# Predicted effects of Fv mutations at a mixed hydrophobic and charged site on a Branchiostoma N-acetyltransferase domain protein

The target was an N-acetyltransferase domain-containing protein from Branchiostoma. The site on it posed a mixed chemical problem. Nonpolar and aromatic side chains formed a greasy surface, charged residues of both signs lay around it, and a loop offered backbone groups for hydrogen bonding. A binder had to cover the first, pair with the second and satisfy the third. The effects on binding described here, like the structures, were computed; no measurement supports any of them.

Target sequence: MQASNVPQLIIREVERNNRNRRTFVQVSRDTCGENFSPGEDNRIFFGYQHTHPHEQPHTKQPIAVASVLPALPEDTHPSSNFRSRHYHMLTFLFVKRDFQQMGYGRHMTEHVQRVMTSSLPRPIRVQSAAKAVHFFEKLGYTAVGEPIECVCAGTFLFRTLQNMEKQVSS

Starting binder, an antibody Fv with heavy (H:) and light (L:) chains: VH: QVQLQQPGSELVRPGASVKLSCKASGYDLFLNEAHWVKQRPGQGLEWIGNIRKNFNFINYNEKFKRKATLTVDTSSNTAYMELSSLTSEDSAVYFCTVRVFKYWGQGTSVTVSS VL: DVVMTQTPLSLPVSLGDQASISCRSSQSLLGSDGNTYLHWYLQKPGQSPKLLIYKASNRVSGVPDRFSGSGSGTDFTLKISRVEAEDLGVYFCSQTLFREVTFGGGTKLEIK

In silico complex, binder last:
């Protein structure tokens, strides 16, 4: 329960290429059994377990991945259209099963939020799986509209999706 | 209101391909899934597959994996299904449907004529 | 693959009769969330299917209360307490629990 006992997450933005796409898909498959990959124009973040200063980081297997579709600077006005490019869109957040409920999802999300809002101070939107709604609420996201039922993406992760939004902090 | 607009009919030759469209309004095809369903005259419903653009996710019924190709054009908010190597067995009405089969297009009647 | 079997294939009725349509799945449709992913549709001639009942027993808004769905696990029933002319057509069930969606073969509700 002490913060000093939890390994730190090292977060790196990575380029979209075939190797990184395969790594992203591998974490997706581990998390939900589906082969999800980042969309075009998404920025991609890998989170690595940082266990000990003396350990050789010779194999860097990320335990968490995230992807974000950035807001466009020219779309300057807020919009009720949830897909508006005024907003950043957190498109994926996966943490490998064995590393869940250890604070890594929060660390990844907060880091991505800082990076995206520092470059362009716009709100962030997400379509949250039902079981993750409370996770995002604790991070300052609020629901936008009613939940939307889904049929086809994974047995349990995507039975409903809730549109959510977080405002830029001053 | 969610509306799905499909062309009424397509007449095509055997061996050719056809690309069917489904234009959505009141429903964002980047953020949400779309399904396609086949119905031959006087017969039941066969699910072809679904697509969710923001997930880069396409799921096919195994029977249609080599017959159908699903895409979404987000700029026009239009789902497409391309049917290849057409035979008389492909003559059917093809529906697009969304919101867990709550909203349906009117269907496109495809006739493969020799 | 989940096989959906409907009986009867044809159900002749007089207006005002009660009608009962059966749907059986080859696997349980009970999800780990406690919902049962079995749905019922009516397709009238020349029209698209219309969703009537979702998750076994929930009527879509605007569907008359003479329609009721029941059942659990693998055996499901749609009942119409008093058939009206607007109820005639083909009824389908479907399951959406598994990755490949499957439909029943249909039951035609028609006048004797």
């Amino acid at each position: 329960m002490q913060a000093s006992n939890v390994p730190q997450l090292i977060i790196r933005e990575v380029e979209r290429n075939n190797r990184n796409r395969r790594t992203f898909v591998q974490v997706s498959r581990d998390t939900c059994g589906e082969n999800f990959s980042p969309g075009e124009d998404n920025r991609i973040f890998f989170g690595y377990q940082h266990t000990h200063p003396h350990e050789q980081p010779h194999t860097k297997q990320p335990i968490a991945v995230a992807s974000v579709l950035p807001a466009l600077p020219e779309d300057t006005h807020p919009s009720s259209n949830f897909r508006s490019r005024h907003y950043h869109m957190l498109t994926f957040l996966f943490v490998k099963r064995d590393f869940q409920q250890m604070g890594y999802g929060r660390h990844m999300t907060e880091h991505v939020q800082r990076v995206m809002t520092s470059s362009l101070p716009r709100p962030i939107r997400v379509q949250s799986a039902a079981k993750a709604v409370h996770f995002f609420e604790k991070l300052g996201y609020t629901a936008v509209g009613e939940p939307i039922e889904c049929v086809c993406a994974g047995t349990f992760l995507f039975r409903t999706l809730q549109n959510m939004e977080k405002q830029v902090s001053s | 209101q969610v509306q799905l607009q499909q062309p009424g009919s397509e007449l095509v030759r055997p061996g050719a391909s056809v690309k069917l469209s489904c234009k959505a309004s009141g429903y964002d095809l980047f953020l949400n899934e779309a399904h396609w369903v086949k119905q031959r005259p006087g017969q039941g419903l066969e699910w072809i597959g679904n697509i969710r653009k923001n997930f880069n996710f396409i799921n096919y019924n195994e029977k249609f994996k080599r017959k159908a190709t699903l895409t979404v054009d987000t700029s026009s908010n239009t789902a497409y299904m391309e049917l290849s190597s057409l035979t008389s067995e492909d003559s059917a009405v093809y529906f697009c449907t969304v919101r867990v089969f709550k909203y349906w297009g009117q269907g496109t009647s495809v006739t493969v004529s020799s | 693959d989940v096989v959906m079997t409907q009986t009867p294939l044809s159900l002749p009725v007089s207006l005002g009769d009660q009608a009962s349509i059966s749907c059986r799945s080859s696997q349980s449709l009970l999800g780990s969330d406690g919902n049962t992913y079995l749905h019922w549709y009516l397709q009238k001639p020349g029209q698209s299917p219309k969703l009537l009942i979702y998750k076994a027993s929930n009527r879509v808004s605007g569907v008359p209360d003479r329609f009721s769905g029941s059942g659990s696990g693998t055996d499901f029933t749609l009942k119409i307490s008093r058939v009206e002319a607007e109820d005639l057509g083909v009824y389908f069930c479907s399951q959406t629990l598994f990755r490949e969606v499957t439909f029943g073969g249909g039951t035609k509700l028609e006048i004797k």

Binder residues are numbered sequentially along each chain. In the starting model, H:Phe55 covered target Phe36, Phe92, Ala153, Phe158 and Leu161. H:Asp28 paired with target Arg83, L:Arg99 with target Glu34 and L:Lys55 with target Glu149. H:Glu33 hydrogen-bonded to the backbone of target Val151. Each candidate below was compared with the parent sequence, meaning the best design up to that point.

## 1. Candidate H:D28P + L:S32H

The H:D28P + L:S32H variant of the binder was predicted to engage the target far less strongly than the parent sequence did. H:Asp28, in CDR-H1, had packed on target Arg83 and formed a salt bridge with it. L:Ser32, in CDR-L1, had made only slight contact with target Phe156. The variant's modelled placement was too uncertain to show new contacts. Proline carries no charge, so loss of the pairing with Arg83 was a plausible contributor, though the two mutations were not separated. The parent sequence was kept.

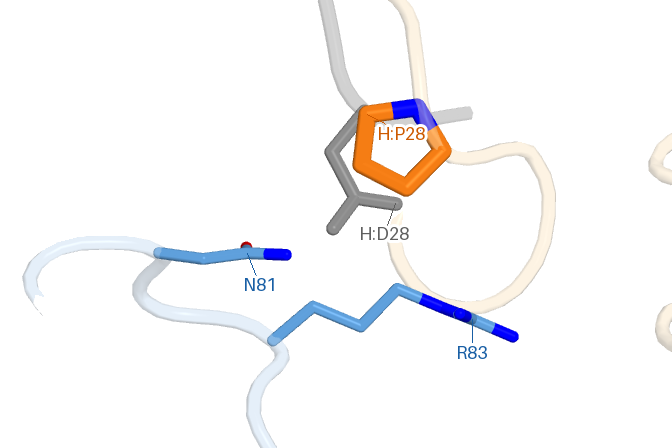
Close-up of H:D28P near target Asn81 and Arg83, with the old side chain in gray, the new one in orange and the target's residues in blue. Only one of the repeated predictions is pictured each time, with dashes for its possible hydrogen bonds; the description keeps to bonds found in a majority of the models.

## 2. Candidate H:N56Y + H:V100L

Under H:N56Y + H:V100L, predicted binding to the target was worse. The side chain of H:Asn56, in CDR-H2, had hydrogen-bonded to the backbone of target Pro38. H:Val100, in CDR-H3, had packed on target Glu149 and Val151. No reliable pose was available for the variant. Both replacements were larger than the originals, and the added bulk may have fitted poorly, but the share of each remained unknown. The parent sequence stayed in place.

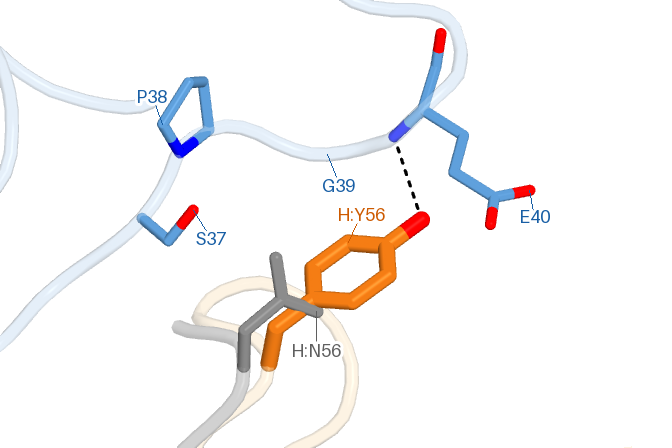
Close-up of H:N56Y with target Ser37, Pro38, Gly39 and Glu40.

## 3. Candidate L:S32K + L:R99Y

The L:S32K + L:R99Y variant of the binder was predicted to lose a large amount of affinity. L:Arg99, in CDR-L3, had formed a salt bridge with target Glu34, while L:Ser32 had only grazed target Phe156. The variant's new contacts could not be modelled with confidence. Tyrosine is uncharged at neutral pH and could not have replaced the ionic pairing with Glu34, which probably mattered; any effect of L:S32K was mixed in with it. Neither mutation was carried forward.

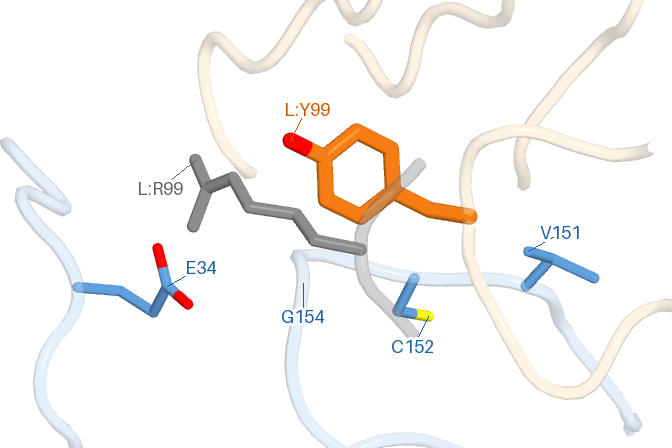
Close-up of L:R99Y with target Glu34, Val151, Cys152 and Gly154.

## 4. Candidate H:L31M + L:R99E

Predicted binding after H:L31M + L:R99E was far weaker. H:Leu31, in CDR-H1, had packed on target Phe82, Arg83 and Gln127, and its backbone had hydrogen-bonded to Gln127. L:Arg99 had again been the partner of target Glu34. The model did not settle on a dependable arrangement for the variant. Glutamate at L:99 would have set a negative charge near another negative charge, a likely source of repulsion, although H:L31M could also have contributed. The parent sequence was unchanged.

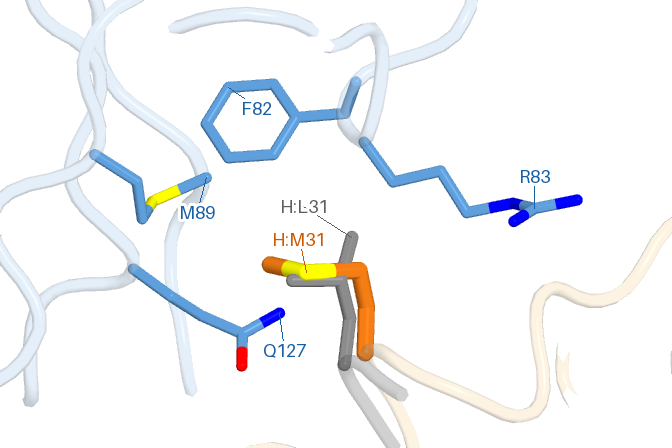
Close-up of H:L31M with target Phe82, Arg83, Met89 and Gln127.

## 5. Candidate H:N54D + H:F55Q + L:Y37W

It seemed from the predictions that H:N54D + H:F55Q + L:Y37W, when placed in the parent sequence, was strongly unfavorable to binding. In CDR-H2, H:Asn54 had hydrogen-bonded to target Gln127, and H:Phe55 had covered target Phe36, Phe92, Ala153, Phe158 and Leu161. L:Tyr37, in CDR-L1, had packed on target Arg159. The variant's own contacts were unresolved. Glutamine is polar and offers less nonpolar surface than phenylalanine, so poorer coverage of the greasy patch was one possible reason among three simultaneous changes. The parent sequence was retained.

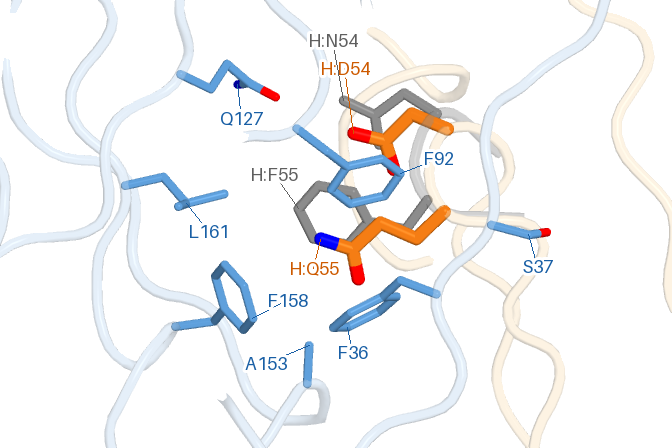
Close-up of H:F55Q and H:N54D, with the variant laid onto the earlier design's pose, beside target Phe36, Ser37, Phe92, Gln127, Ala153, Phe158 and Leu161.

## 6. Candidate H:L31F + L:S32N + L:T96N

Status of H:L31F + L:S32N + L:T96N: predicted affinity was much diminished versus the parent sequence. H:Leu31 had packed on target Phe82, Arg83 and Gln127. L:Thr96, in CDR-L3, had packed on target Val151, and its backbone had hydrogen-bonded to target Arg159. L:Ser32 had made little contact. With no trustworthy pose, the new interactions were unknown. The larger ring at H:31 may have been hard to accommodate, but the evidence could not assign the loss to any one mutation. None was kept.

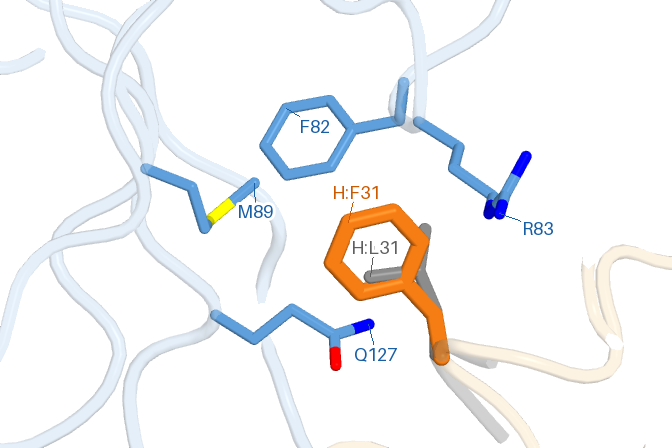
Close-up of H:L31F with target Phe82, Arg83, Met89 and Gln127.

## 7. Candidate H:N32L + L:S32Q

The H:N32L + L:S32Q variant of the binder was predicted to engage the target about as strongly as the parent sequence did. H:Asn32, in CDR-H1, had lightly touched target Gln127 and Ile148; H:Leu32 packed on Ile148. L:Gln32 packed on target Phe156, where L:Ser32 had made only slight contact. H:Val100 also gained packing on target Cys150. These additions lay at the margins of the interface, and the contacts did not show why they brought no net benefit. The parent sequence remained the reference, without these mutations.

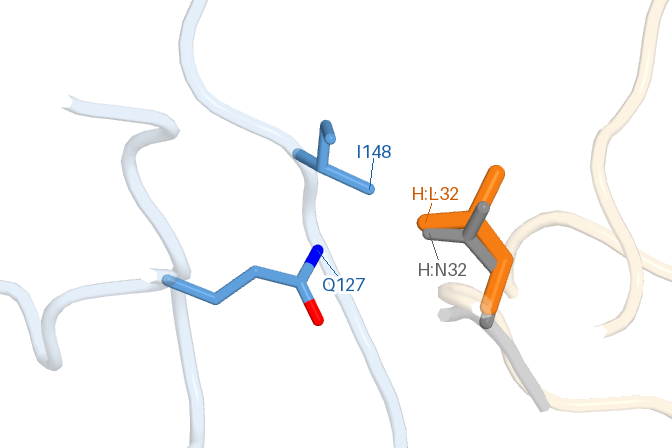
Close-up of H:N32L with target Gln127 and Ile148.

## 8. Candidate H:R52F + H:V100P

Under H:R52F + H:V100P, predicted binding to the target was far better. H:Arg52, in CDR-H2, had hydrogen-bonded to target Gln127; H:Phe52 instead packed on target Cys150 and Leu161. H:Pro100 kept the packing on target Val151 but not that on Glu149. Nearby, H:Asn56 gained packing on target Pro38 and Gly39, while H:Phe55 lost its contact with Phe36. An aromatic side chain probably suited this nonpolar surface better than a charged one, though H:V100P may have shared in the gain. Both mutations entered the new parent sequence.

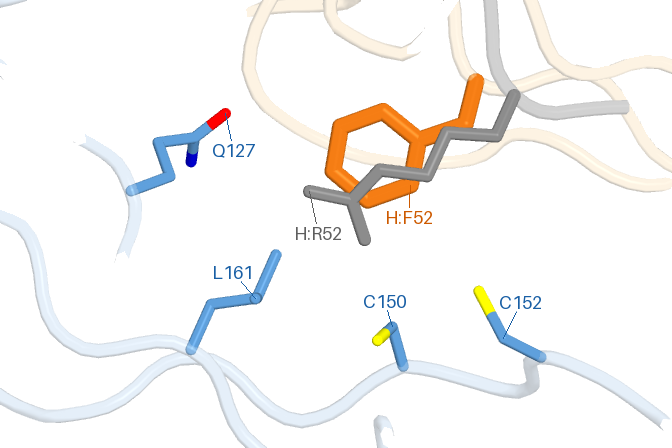
Close-up of H:R52F with target Gln127, Cys150, Cys152 and Leu161.

## 9. Candidate H:F55K + L:R99K

The H:F55K + L:R99K variant of the binder was predicted to gain affinity. H:Phe55 had packed on target Phe92, Phe158 and Leu161; H:Lys55 kept all three and added Phe36. L:Lys99 preserved the salt bridge with target Glu34 and also packed on Ala153. L:Asp33, L:Tyr37 and L:Leu97 gained packing on target Phe156, while H:Phe30 lost its packing on Leu69. Lysine's long hydrocarbon chain may explain how a charged residue still covered nonpolar neighbors. The two contributions were not separated, and both mutations were carried forward.

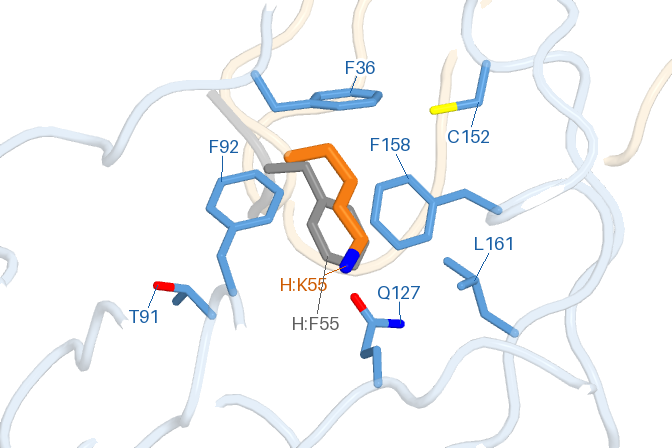
Close-up of H:F55K with target Phe36, Thr91, Phe92, Gln127, Cys152, Phe158 and Leu161.

## 10. Candidate H:E33V + H:R99K + L:S32I

Predicted binding after H:E33V + H:R99K + L:S32I was far weaker. The side chain of H:Glu33, in CDR-H1, had hydrogen-bonded to the backbone of target Val151 and Cys152; H:Val33 only packed on Cys150. In CDR-H3, neither H:Arg99 nor H:Lys99 made steady target contact. L:Ile32 gained packing on target Phe156. Valine's side chain cannot form hydrogen bonds, so the missing backbone contacts were the most plausible reason, though not an isolated one. The parent sequence from candidate 9 was kept.

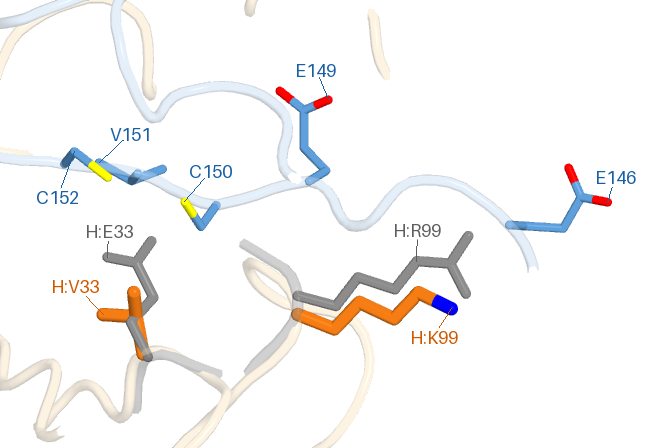
Close-up of H:E33V and H:R99K with target Glu146, Glu149, Cys150, Val151 and Cys152.

## 11. Candidate H:D28S + H:F52W + L:S32N

It seemed from the predictions that H:D28S + H:F52W + L:S32N, when placed in the parent sequence, was strongly unfavorable to binding. H:Ser28 still packed on target Arg83 but lost the salt bridge formed by H:Asp28. H:Trp52 kept the contacts of H:Phe52 with target Cys150 and Leu161 and added Phe158. L:Asn32, like serine, barely met Phe156. Loss of the charge pairing may have contributed, but the contacts did not account for so large a drop. The parent sequence was unchanged.

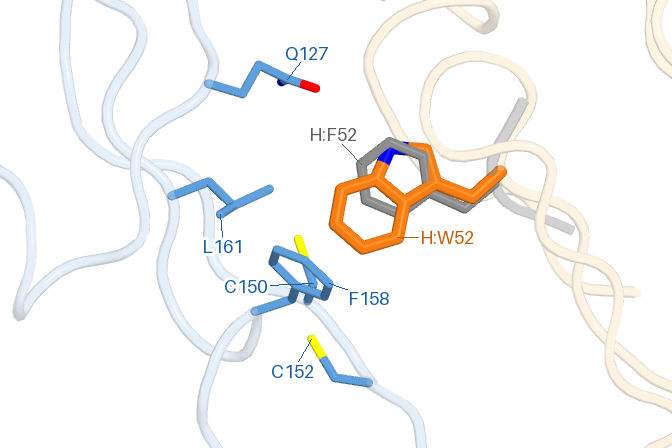
Close-up of H:F52W with target Gln127, Cys150, Cys152, Phe158 and Leu161.

## 12. Candidate H:N54H + H:F57M + L:L97A

Status of H:N54H + H:F57M + L:L97A: predicted affinity was much diminished versus the parent sequence. H:His54 packed on target Met89 and Gln127 in place of the hydrogen bond from H:Asn54 to Gln127. H:Met57, also in CDR-H2, kept packing on target Phe36 and Ala153 but lost Cys152. L:Ala97, in CDR-L3, lost packing on Phe156 while its backbone kept the hydrogen bond to Arg159. Reduced nonpolar coverage was a possible reason, with no single mutation identifiable as the cause. All three were set aside.

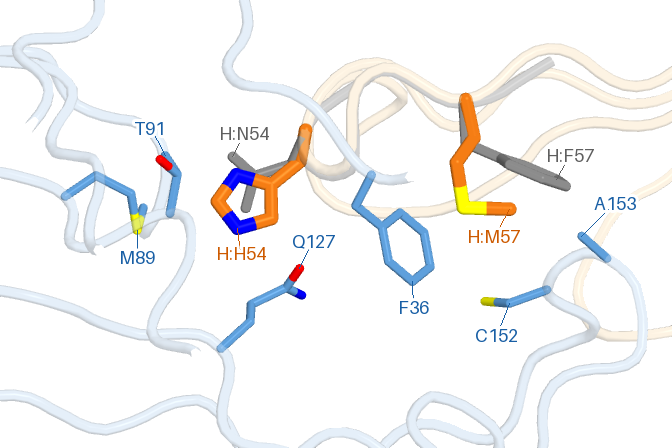
Close-up of H:F57M and H:N54H with target Phe36, Met89, Thr91, Gln127, Cys152 and Ala153.

## 13. Candidate H:N54L + H:R99D + L:L97A

The H:N54L + H:R99D + L:L97A variant of the binder was predicted to engage the target more strongly than the parent sequence did. H:Leu54 replaced a hydrogen bond to target Gln127 with packing on Thr91 and Gln127. H:Asp99 only brushed target Glu149. L:Ala97 again lost packing on Phe156 but kept its backbone hydrogen bond to Arg159. H:Lys55 gained packing on Cys152, and H:Pro100 on Glu149. The added nonpolar contact from leucine may have helped, but the gain belonged to the combination. All three mutations were carried forward.

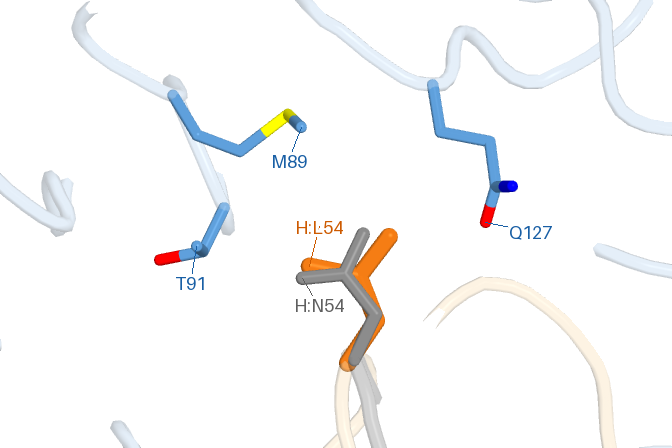
Close-up of H:N54L with target Met89, Thr91 and Gln127.

## 14. Candidate H:L31I + H:F52Y

Under H:L31I + H:F52Y, predicted binding to the target was far worse. H:Ile31 kept its packing on target Arg83 and its backbone hydrogen bond to Gln127 but lost Phe82. H:Tyr52 retained packing on Cys150, Cys152 and Leu161 and gained a hydrogen bond to Gln127. H:Lys55 lost packing on Phe36 and Cys152. Placing a polar hydroxyl in a largely nonpolar setting may have carried a cost, but the contacts did not explain the size of the loss. The parent sequence stood.

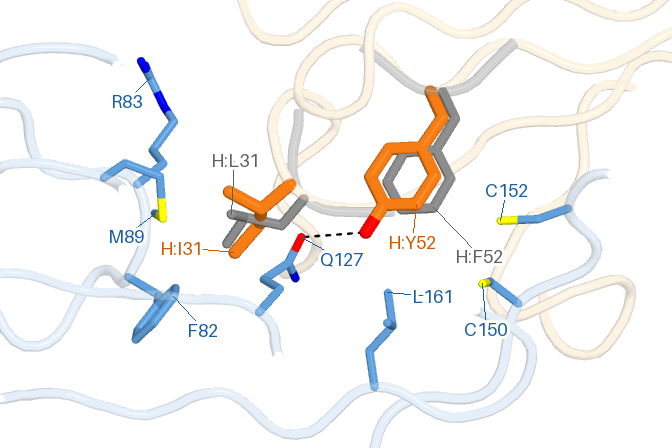
Close-up of H:F52Y and H:L31I with target Phe82, Arg83, Met89, Gln127, Cys150, Cys152 and Leu161.

## The best design

The best predicted design was candidate 13, which carried H:R52F + H:N54L + H:F55K + H:R99D + H:V100P + L:L97A + L:R99K relative to the start. Its predicted binding was far better than that of the starting binder.

Final binder sequence: VH: QVQLQQPGSELVRPGASVKLSCKASGYDLFLNEAHWVKQRPGQGLEWIGNIFKLKNFINYNEKFKRKATLTVDTSSNTAYMELSSLTSEDSAVYFCTVDPFKYWGQGTSVTVSS VL: DVVMTQTPLSLPVSLGDQASISCRSSQSLLGSDGNTYLHWYLQKPGQSPKLLIYKASNRVSGVPDRFSGSGSGTDFTLKISRVEAEDLGVYFCSQTAFKEVTFGGGTKLEIK

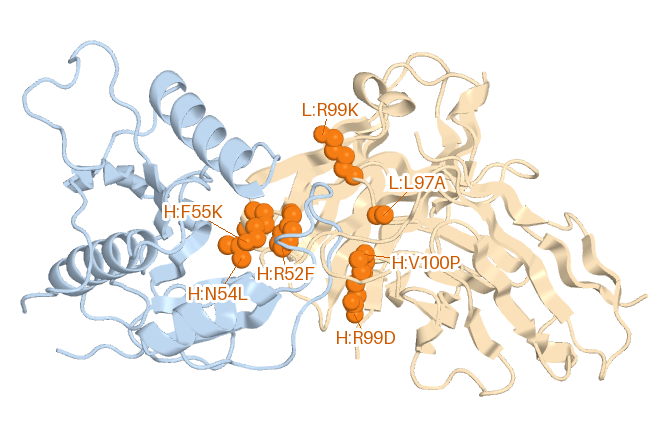
The whole final complex, with the target in pale blue, the binder in pale orange and the side chains that differ from the start as orange spheres.

## What this target wants from a binder

The predictions favored a CDR-H2 that covered the greasy surface. Phenylalanine at H:52 served best in the combinations tried; tryptophan and tyrosine appeared only in losing ones. Leucine at H:54 and lysine at H:55 came with gains, the latter apparently combining charge with a long nonpolar chain. H:Phe57 and H:Asn56 were best left alone, the asparagine for its hydrogen bonds to the target's backbone.

Charge had to match at the edges. L:99 needed a positive residue facing target Glu34: arginine and lysine both served, whereas tyrosine and glutamate accompanied large losses. An acidic residue at H:28 suited target Arg83, although the final model showed packing there without the salt bridge. H:Glu33 appeared valuable for its hydrogen bonds to the backbone of Val151 and Cys152.

H:Leu31 was best kept, since methionine, phenylalanine and isoleucine all came with large losses. Proline at H:100 came with a gain, and leucine there with a loss. L:Ala97 appeared in both a losing and a winning combination, so it was tolerable at least in the latter. Changes at L:32 never came with a gain. Because every candidate combined mutations, these lessons remain predictions about residues in company, not proven effects of single changes.